# A minibinder for an (S)-ureidoglycine aminohydrolase cupin domain-containing protein

The target was a bacterial (S)-ureidoglycine aminohydrolase cupin domain-containing protein.

Target sequence: MPSPQPSPLLGHGRSSTEVAATGSPVQARKNMTLLKTIDTHPSFAPHRSGPLPERLVSGDPAFMTWPQDIARGEMIHTGVWEATPGETRSVKGETFEFCHILAGLVELTPEGGEPVLYGAGDSFVMKPGFVGVWKTIETVRKIYVIVK

Starting binder sequence: NEKRREMAAWGRRKLARYRPLFRRDERGEDADEEMAEVAEQFDGYLREQLAELQAAGRPEDADLIQLVQNTLNYLARGDPSDVLIALRFLAQ

Modelled complex:
């Protein structure tokens, strides 16, 4: 579950001065600045956090976030998130969240619904209004895309 | 931590001041020189703050030192949009 408060949301830094262009290269330079690689295994330290007390269900999960991109006036946030074992409430409100699981094992239980297991290679969305429990069973790493 | 609050406030002011620039850059509009100037200013500020924190040597600053170092790591990636990421790290 990436939606710890606050969402650690950041855009990507473009190298704004390394490109010299003439003629049609202007369009090529623009296109390169519009493409950003997502680093799914960053070597640098994450932003560390934990669940809000009111969202903690069980355990002592630790959250690690590596924001990778911000777009559309900070409405779209893309990054990498990791959580150690534990259970937290997931309340999306007006946000949409796409998740792709890179590693680990998580169980999502929608409120009033049945649990669903997700592991490496699995993807899912939590649409606006979603409420449920995110149970990290084995330390999970995911790519997220959050739309506010 | 009063230093943390000062740095967060600095970050929020820069986010607000440069939001139009970040949106130009996000759309692929010609903003490269201005983004480089903002990145250079931010890098200088962070390195100055880091030097002060390290010289003070206070144990309670360890988390802030890590935050500043992590923010510098984002700037070092060289992608202009990482300036926005770095400012948001600081502004929290």
């Amino acid at each position: 579950m990436p939606s710890p408060q606050p969402s650690p949301l950041l855009g990507h830094g473009r190298s704004s001065t390394e490109v010299a262009a003439t003629g049609s290269p202007v369009q090529a330079r623009k296109n390169m600045t519009l493409l950003k690689t997502i680093d799914t295994h960053p070597s640098f330290a994450p932003h560390r956090s934990g669940p809000l007390p009111e969202r903690l269900v069980s355990g002592d999960p630790a959250f690690m976030t590596w924001p990778q991109d911000i777009a559309r006036g900070e409405m779209i946030h893309t990054g990498v998130w990791e959580a150690t074992p534990g259970e937290t409430r997931s309340v999306k409100g007006e946000t949409f969240e796409f998740c792709h699981i890179l590693a680990g094992l998580v169980e999502l239980t929608p409120e009033g619904g049945e649990p669903v297991l997700y592991g490496a290679g699995d993807s899912f969305v939590m649409k606006p209004g979603f409420v449920g429990v995110w149970k990290t069973i084995e330390t999970v790493r995911k790519i997220y895309v959050i739309v506010k | 931590n009063e230093k943390r609050r000062e740095m967060a406030a600095w970050g929020r002011r820069k986010l607000a001041r440069y939001r139009p620039l970040f949106r130009r850059d996000e759309r692929g509009e010609d903003a490269d020189e201005e983004m480089a100037e903002v990145a250079e200013q931010f890098d200088g500020y962070l390195r100055e703050q880091l030097a002060e924190l390290q010289a003070a040597g206070r144990p309670e600053d360890a988390d802030l030192i890590q935050l500043v170092q992590n923010t510098l790591n984002y700037l070092a990636r060289g992608d202009p949009s990482d300036v926005l990421i770095a400012l948001r790290f600081l502004a929290q």

Every structure and binding effect described here was computed, not measured.

## Helices 3 and 4 and their surroundings

The first design changed the binder by D25Y and I85N. Asp25 had no stable target contact, while Ile85, in helix 4, lay against target Pro67 and Gln68. Computed binding went down relative to the starting sequence, which remained the incumbent, or best design so far. The variant could not be placed reliably on the target. Polar asparagine may have been a poor partner for the proline ring, though either change could have been responsible.

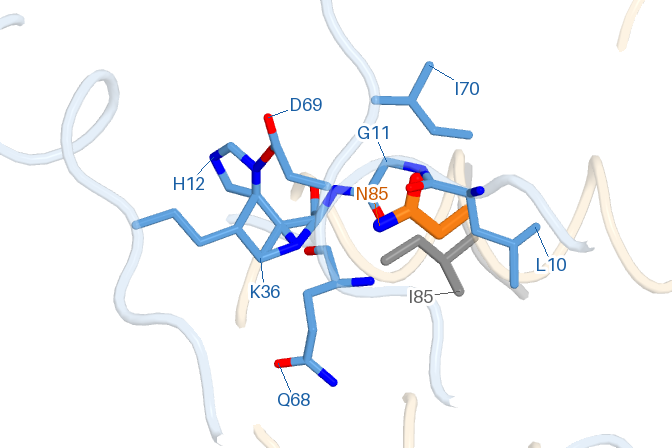
I85N laid onto the earlier pose, with the old side chain gray, the new one orange and target residues, including Gln68, Asp69 and Ile70, blue. Throughout, dashed lines are the polar contacts of just the one model drawn; the discussion ignores those that don't recur across predictions.

Next came N73W with Q92N. Binder Asn73, in helix 3, rested on target Phe44, and the terminal Gln92 only grazed target His47. The pair was predicted to be harmful, and no dependable complex emerged. Tryptophan may have been too bulky beside target Phe44, but it was not tested alone.

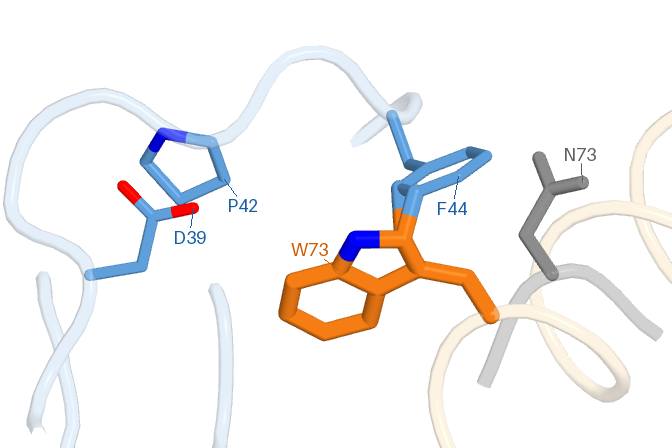
N73W with target Asp39, Pro42 and Phe44.

A36L and F89V altered a helix 2 alanine with no lasting target contact and a helix 4 phenylalanine that leaned on target His47 and Pro67. Predicted affinity was lower. The binder's placement was uncertain, so it is only an inference that the short valine could not reach those two rings.

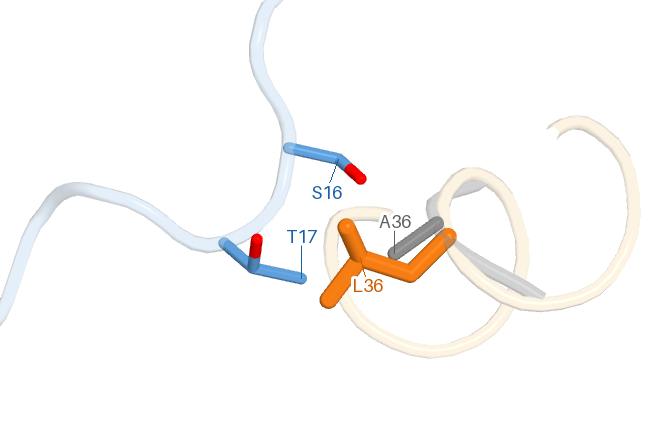
A36L laid onto the earlier pose, with target Ser16 and Thr17.

E33D shortened an acidic helix 2 side chain that had no regular partner on the target. The change was predicted to be harmless but no help, and was not kept. Binder Asp33 found no partner either, while the binder shifted and its Glu26 lost both packing and a backbone hydrogen bond with target Arg72. Those particular contacts were apparently dispensable.

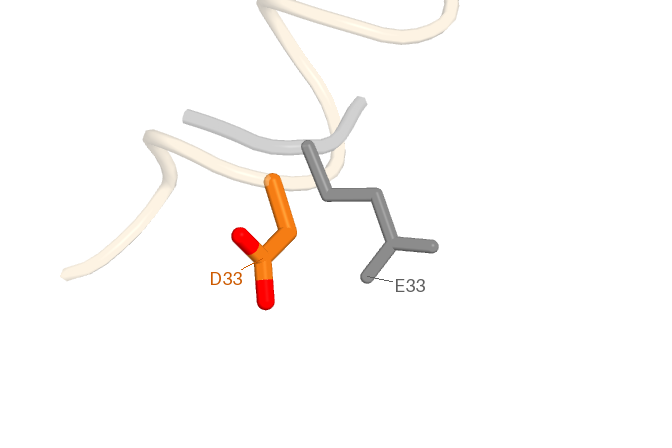
E33D, with no target residue close enough to draw.

## Around target Lys36, Pro67 and Arg72

R77K was paired with S81T. Binder Arg77 touched target Phe44 and sat near the like charge of target Lys36, to which binder Ser81 hydrogen-bonded. By the model, this design was less likely to bind, and its position was unresolved. Both changes look conservative, but lysine lacks arginine's flat end for lying on a ring, and threonine adds a methyl group that may not have fitted.

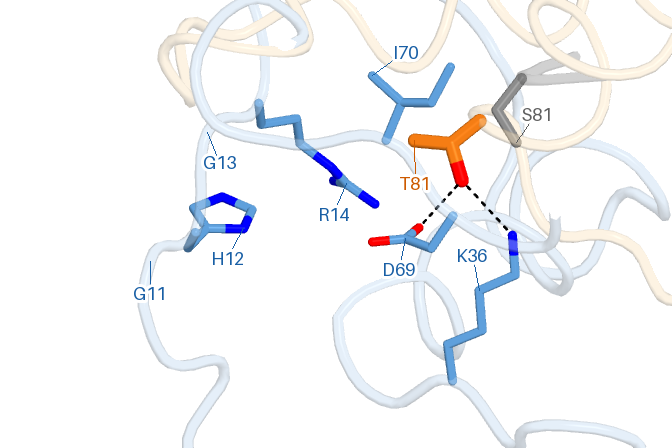
S81T with target residues including Lys36, Asp69 and Ile70.

E26D and D82Q changed two acidic residues. Glu26, in helix 1, lay against target Ala71 and Arg72 and hydrogen-bonded to the backbone of target Arg72 and Gly73. Binder Asp82 formed a salt bridge with target Lys36. Computed binding fell, with no trustworthy arrangement to inspect. A shorter reach at position 26, the missing charge at 82, or both could explain it.

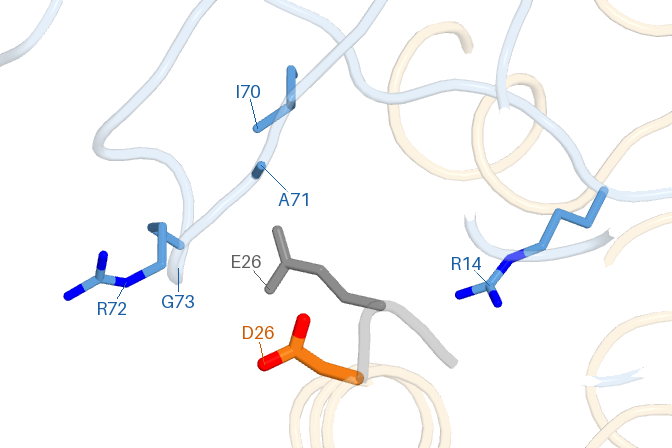
E26D laid onto the earlier pose, near target Ala71, Arg72 and Gly73.

Another design combined Y74T and L84F. Binder Tyr74 contacted target Phe44 and Pro67 and hydrogen-bonded to the proline's backbone, while binder Leu84 met target Ile70. Predicted affinity dropped, and the model settled on no clear complex. Threonine probably could not replace both the ring and the distant hydroxyl of tyrosine, although crowding by the new phenylalanine was also possible.

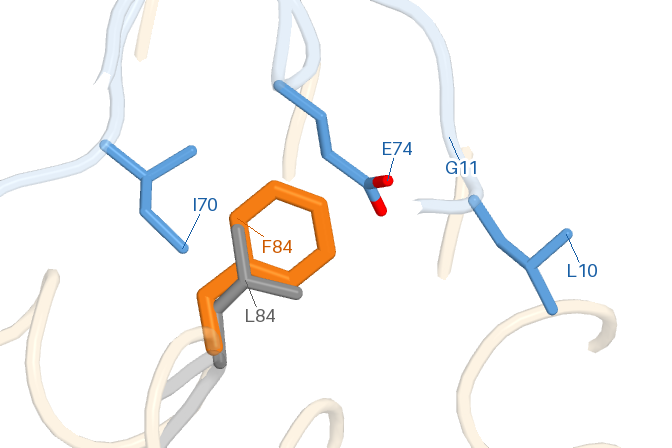
L84F with target Leu10, Gly11, Ile70 and Glu74.

P80H and I85V both fell in helix 4. Pro80 had no persistent target contact, and Ile85 sat against target Pro67 and Gln68. Together the changes were predicted to be harmful, leaving the binding geometry in doubt. Proline often suits the start of a helix and valine offers less nonpolar surface than isoleucine, so either local shape or packing may have suffered.

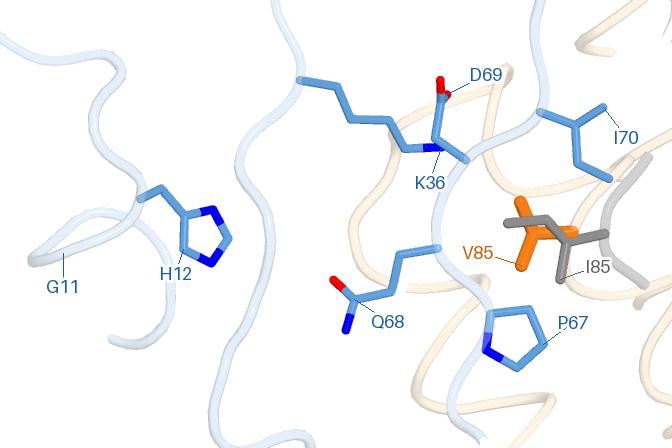
I85V with target residues including Pro67, Gln68, Asp69 and Ile70.

R77Q and D79N neutralized two binder charges near target Lys36. Arg77 also rested on target Phe44, whereas Asp79, in the loop before helix 4, merely brushed the lysine. Computed binding went down, and the new contacts could not be read with confidence. Any relief of repulsion was perhaps outweighed by losing the arginine's packing or the aspartate's attraction.

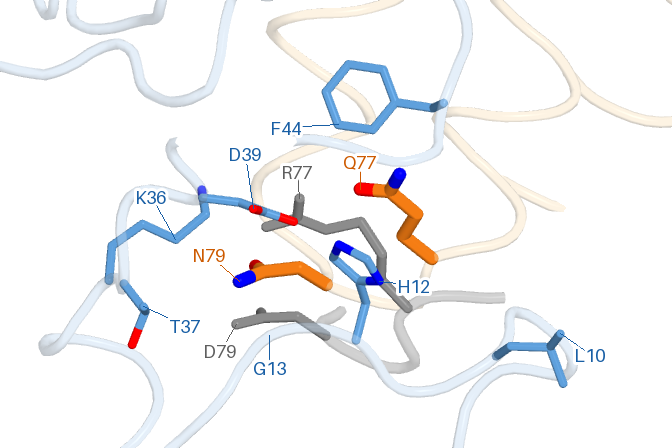
D79N and R77Q with target residues including Lys36, Asp39 and Phe44.

S81Q and D82Y replaced the binder's hydrogen-bond and salt-bridge partners for target Lys36. The model rated the design less likely to bind and gave it no reliable placement. Two larger, uncharged side chains plausibly accommodated the lysine less well.

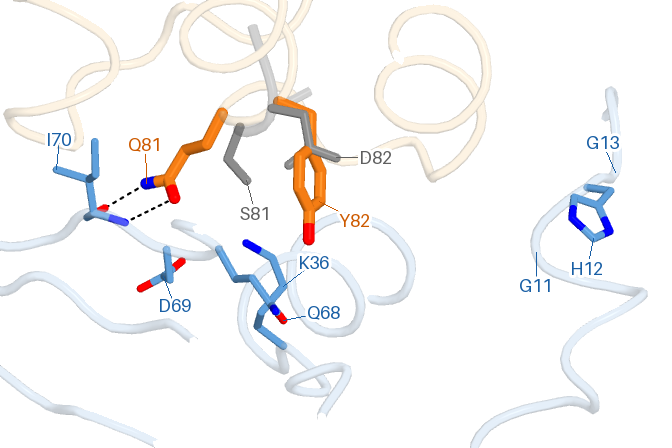
S81Q and D82Y with target residues including Lys36, Gln68 and Asp69.

S81Q appeared again with D79H, altering the serine bonded to target Lys36 and the aspartate that skimmed it. Predicted affinity was lower, again without a well-defined complex. Retaining binder Asp82 was thus not enough. Glutamine may have been too long for position 81, though the histidine could have shared the blame.

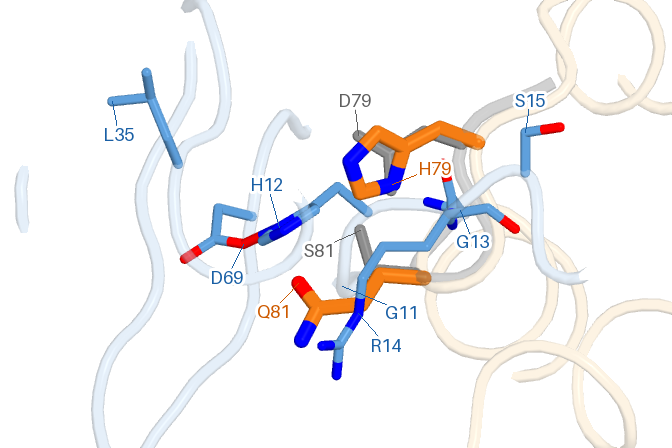
S81Q and D79H laid onto the earlier pose, near target His12, Leu35 and Asp69.

## Helices 1 and 2 and the Lys36 salt bridge

A9R and E33T changed residues in helices 1 and 2, neither in regular contact with the target. Computed binding went up, and this design replaced the starting sequence as the incumbent. The binder shifted, but neither new side chain engaged the target steadily, so the contacts did not explain the gain.

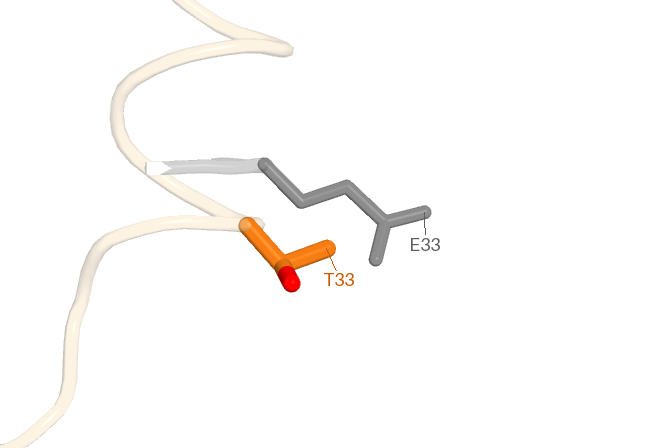
E33T, with no target residue near enough to show.

On that background, D82W removed the aspartate paired with target Lys36. The change was predicted to be harmful, and the binder's position became uncertain. This single change isolated position 82. Glutamine, tyrosine and tryptophan there all lacked the negative charge and all appeared in poorer designs, suggesting that the salt bridge mattered.

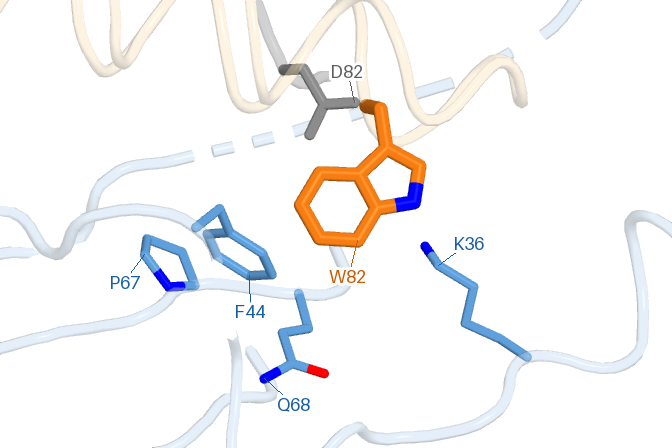
D82W with target Lys36, Phe44, Pro67 and Gln68.

D25S put a small, neutral side chain in helix 1, where the aspartate had made no lasting target contact. Predicted affinity was much higher, and D25S joined A9R and E33T in the incumbent. Ser25 itself only grazed target Met32, but contacts appeared elsewhere: binder Arg19 met target Glu74, binder Phe22 settled against target Met32, and binder Asp79 hydrogen-bonded to the backbone of target Thr33. Removing a charge without adding bulk may have let helix 1 approach the nonpolar methionine. The earlier D25Y also removed that charge, but was bulky and came with I85N.

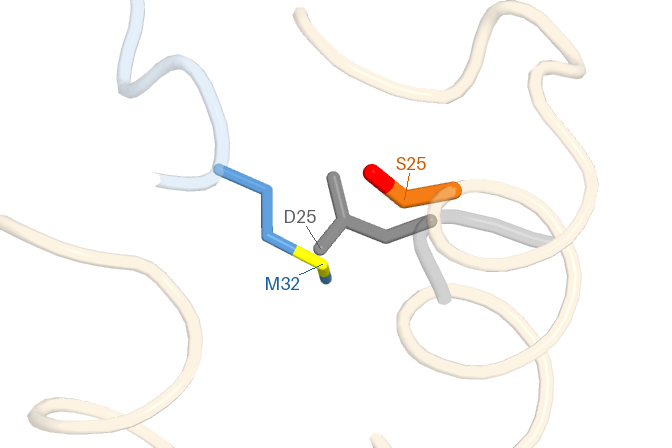
D25S beside target Met32, with the old binder laid onto the new pose.

## Helices 2 to 4 and target Phe44, His47 and Asp69

T33E restored the binder's original glutamate, and T71G removed a side chain from helix 3. Neither threonine had a consistent target contact. The pair was predicted to be helpful and was carried into the incumbent. The new residues had no stable contacts either, but binder Asn73 regained its contact with target Phe44, which had lapsed along the way. Glycine may have let helix 3 adjust, though its effect could not be separated from that of T33E.

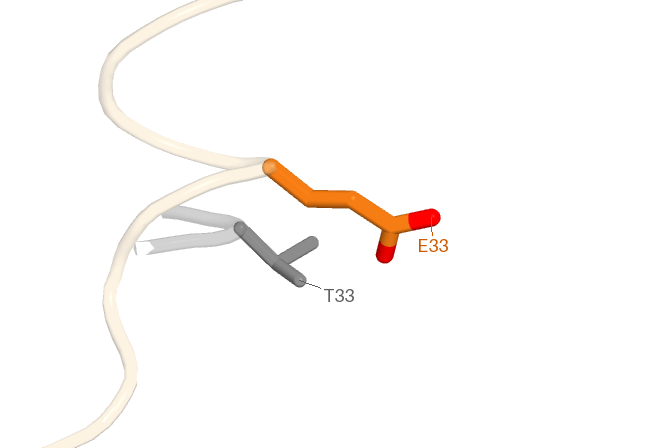
T33E, with no target residue within drawing distance.

F89L exchanged the ring lying against target His47 and Pro67 for a branched nonpolar side chain. Computed binding was about the same, so the incumbent kept Phe89. Leu89 still reached target His47, but the binder shifted, and neither it nor binder Tyr74 stayed packed against target Pro67. Meanwhile, binder Arg23 gained a salt bridge with target Glu74, and binder Gln66 and Asn70 engaged target Ala45 through packing and a backbone hydrogen bond, respectively. These gains may have offset the losses.

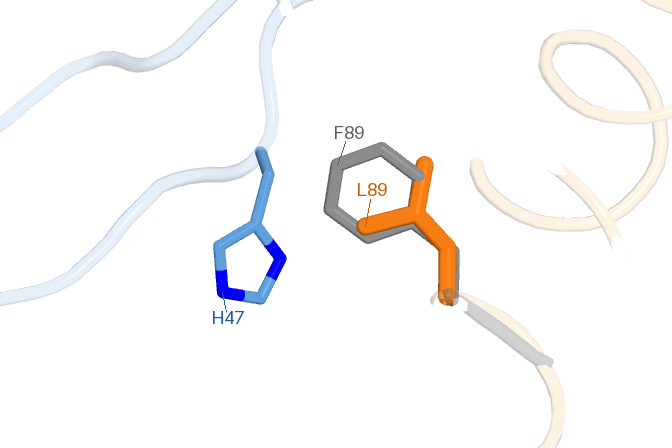
F89L beside target His47, with the old binder laid onto the new pose.

S81Y replaced a serine that by then hydrogen-bonded to both Lys36 and Asp69 of the target. The design was far less likely to bind, by the model. Tyr81 lost both bonds and lay against target Met32 and Ile70 instead. The binder moved, its Ser25 engaging target Arg29 and Met32 and its Asp30 meeting target Arg29. However, binder Asn73 and Tyr74 lost their packing against target Phe44 and Pro67, respectively, and binder Asp79 lost its backbone bond to target Thr33. The ring probably displaced the binder from a snug polar site, consistent with the poorer designs carrying threonine or glutamine there.

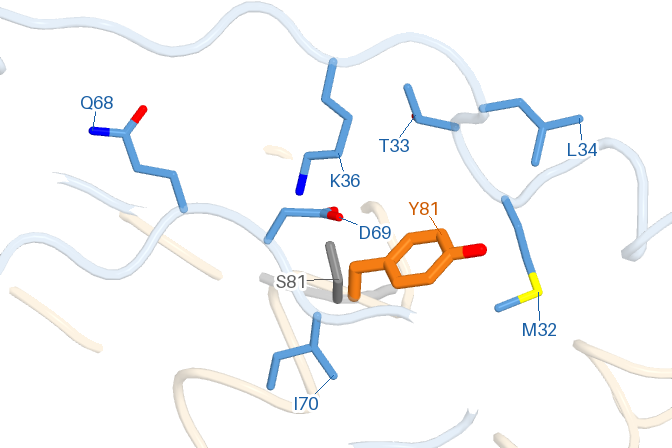
S81Y with target residues including Met32, Lys36, Asp69 and Ile70.

## The whole interface

The best design carried A9R, D25S and T71G. Its predicted affinity was far higher than at the start, and its interface was modelled with confidence.

Final binder sequence: NEKRREMARWGRRKLARYRPLFRRSERGEDADEEMAEVAEQFDGYLREQLAELQAAGRPEDADLIQLVQNGLNYLARGDPSDVLIALRFLAQ

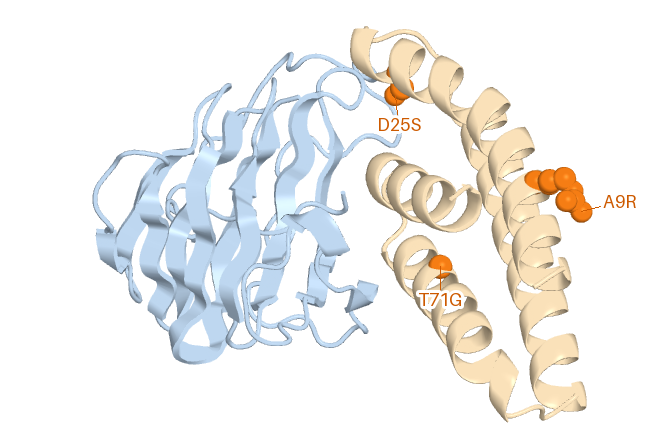
The final complex, with the target pale blue, the binder pale orange and side chains differing from the start as orange spheres.

The predictions most clearly favored a compact polar group on the binder facing target Lys36: a small, hydrogen-bonding Ser81 and an acidic Asp82. In the final complex, binder Asp79 added another salt bridge to that lysine.

Nearby, they favored aromatic or nonpolar binder residues, with Tyr74 against target Phe44 and Pro67, Leu84 against target Ile70, and Ile85 along target Pro67 to Ile70. Those preferences, like that for a modest Asn73 beside target Phe44, rested on paired changes. Binder position 89 accepted phenylalanine or leucine against target His47.

In helix 1, the predictions favored a small, neutral residue at 25, with Phe22 against target Met32 and Glu26 reaching the backbone of target Arg72 and Gly73. Binder Arg19 and, from helix 4, Arg88 supplied positive charge to target Glu74, though neither was varied. The changes to avoid, by the model, were added bulk at 81, replacement of the acid at 82 and, less certainly, smaller or more polar side chains at 74 and 85.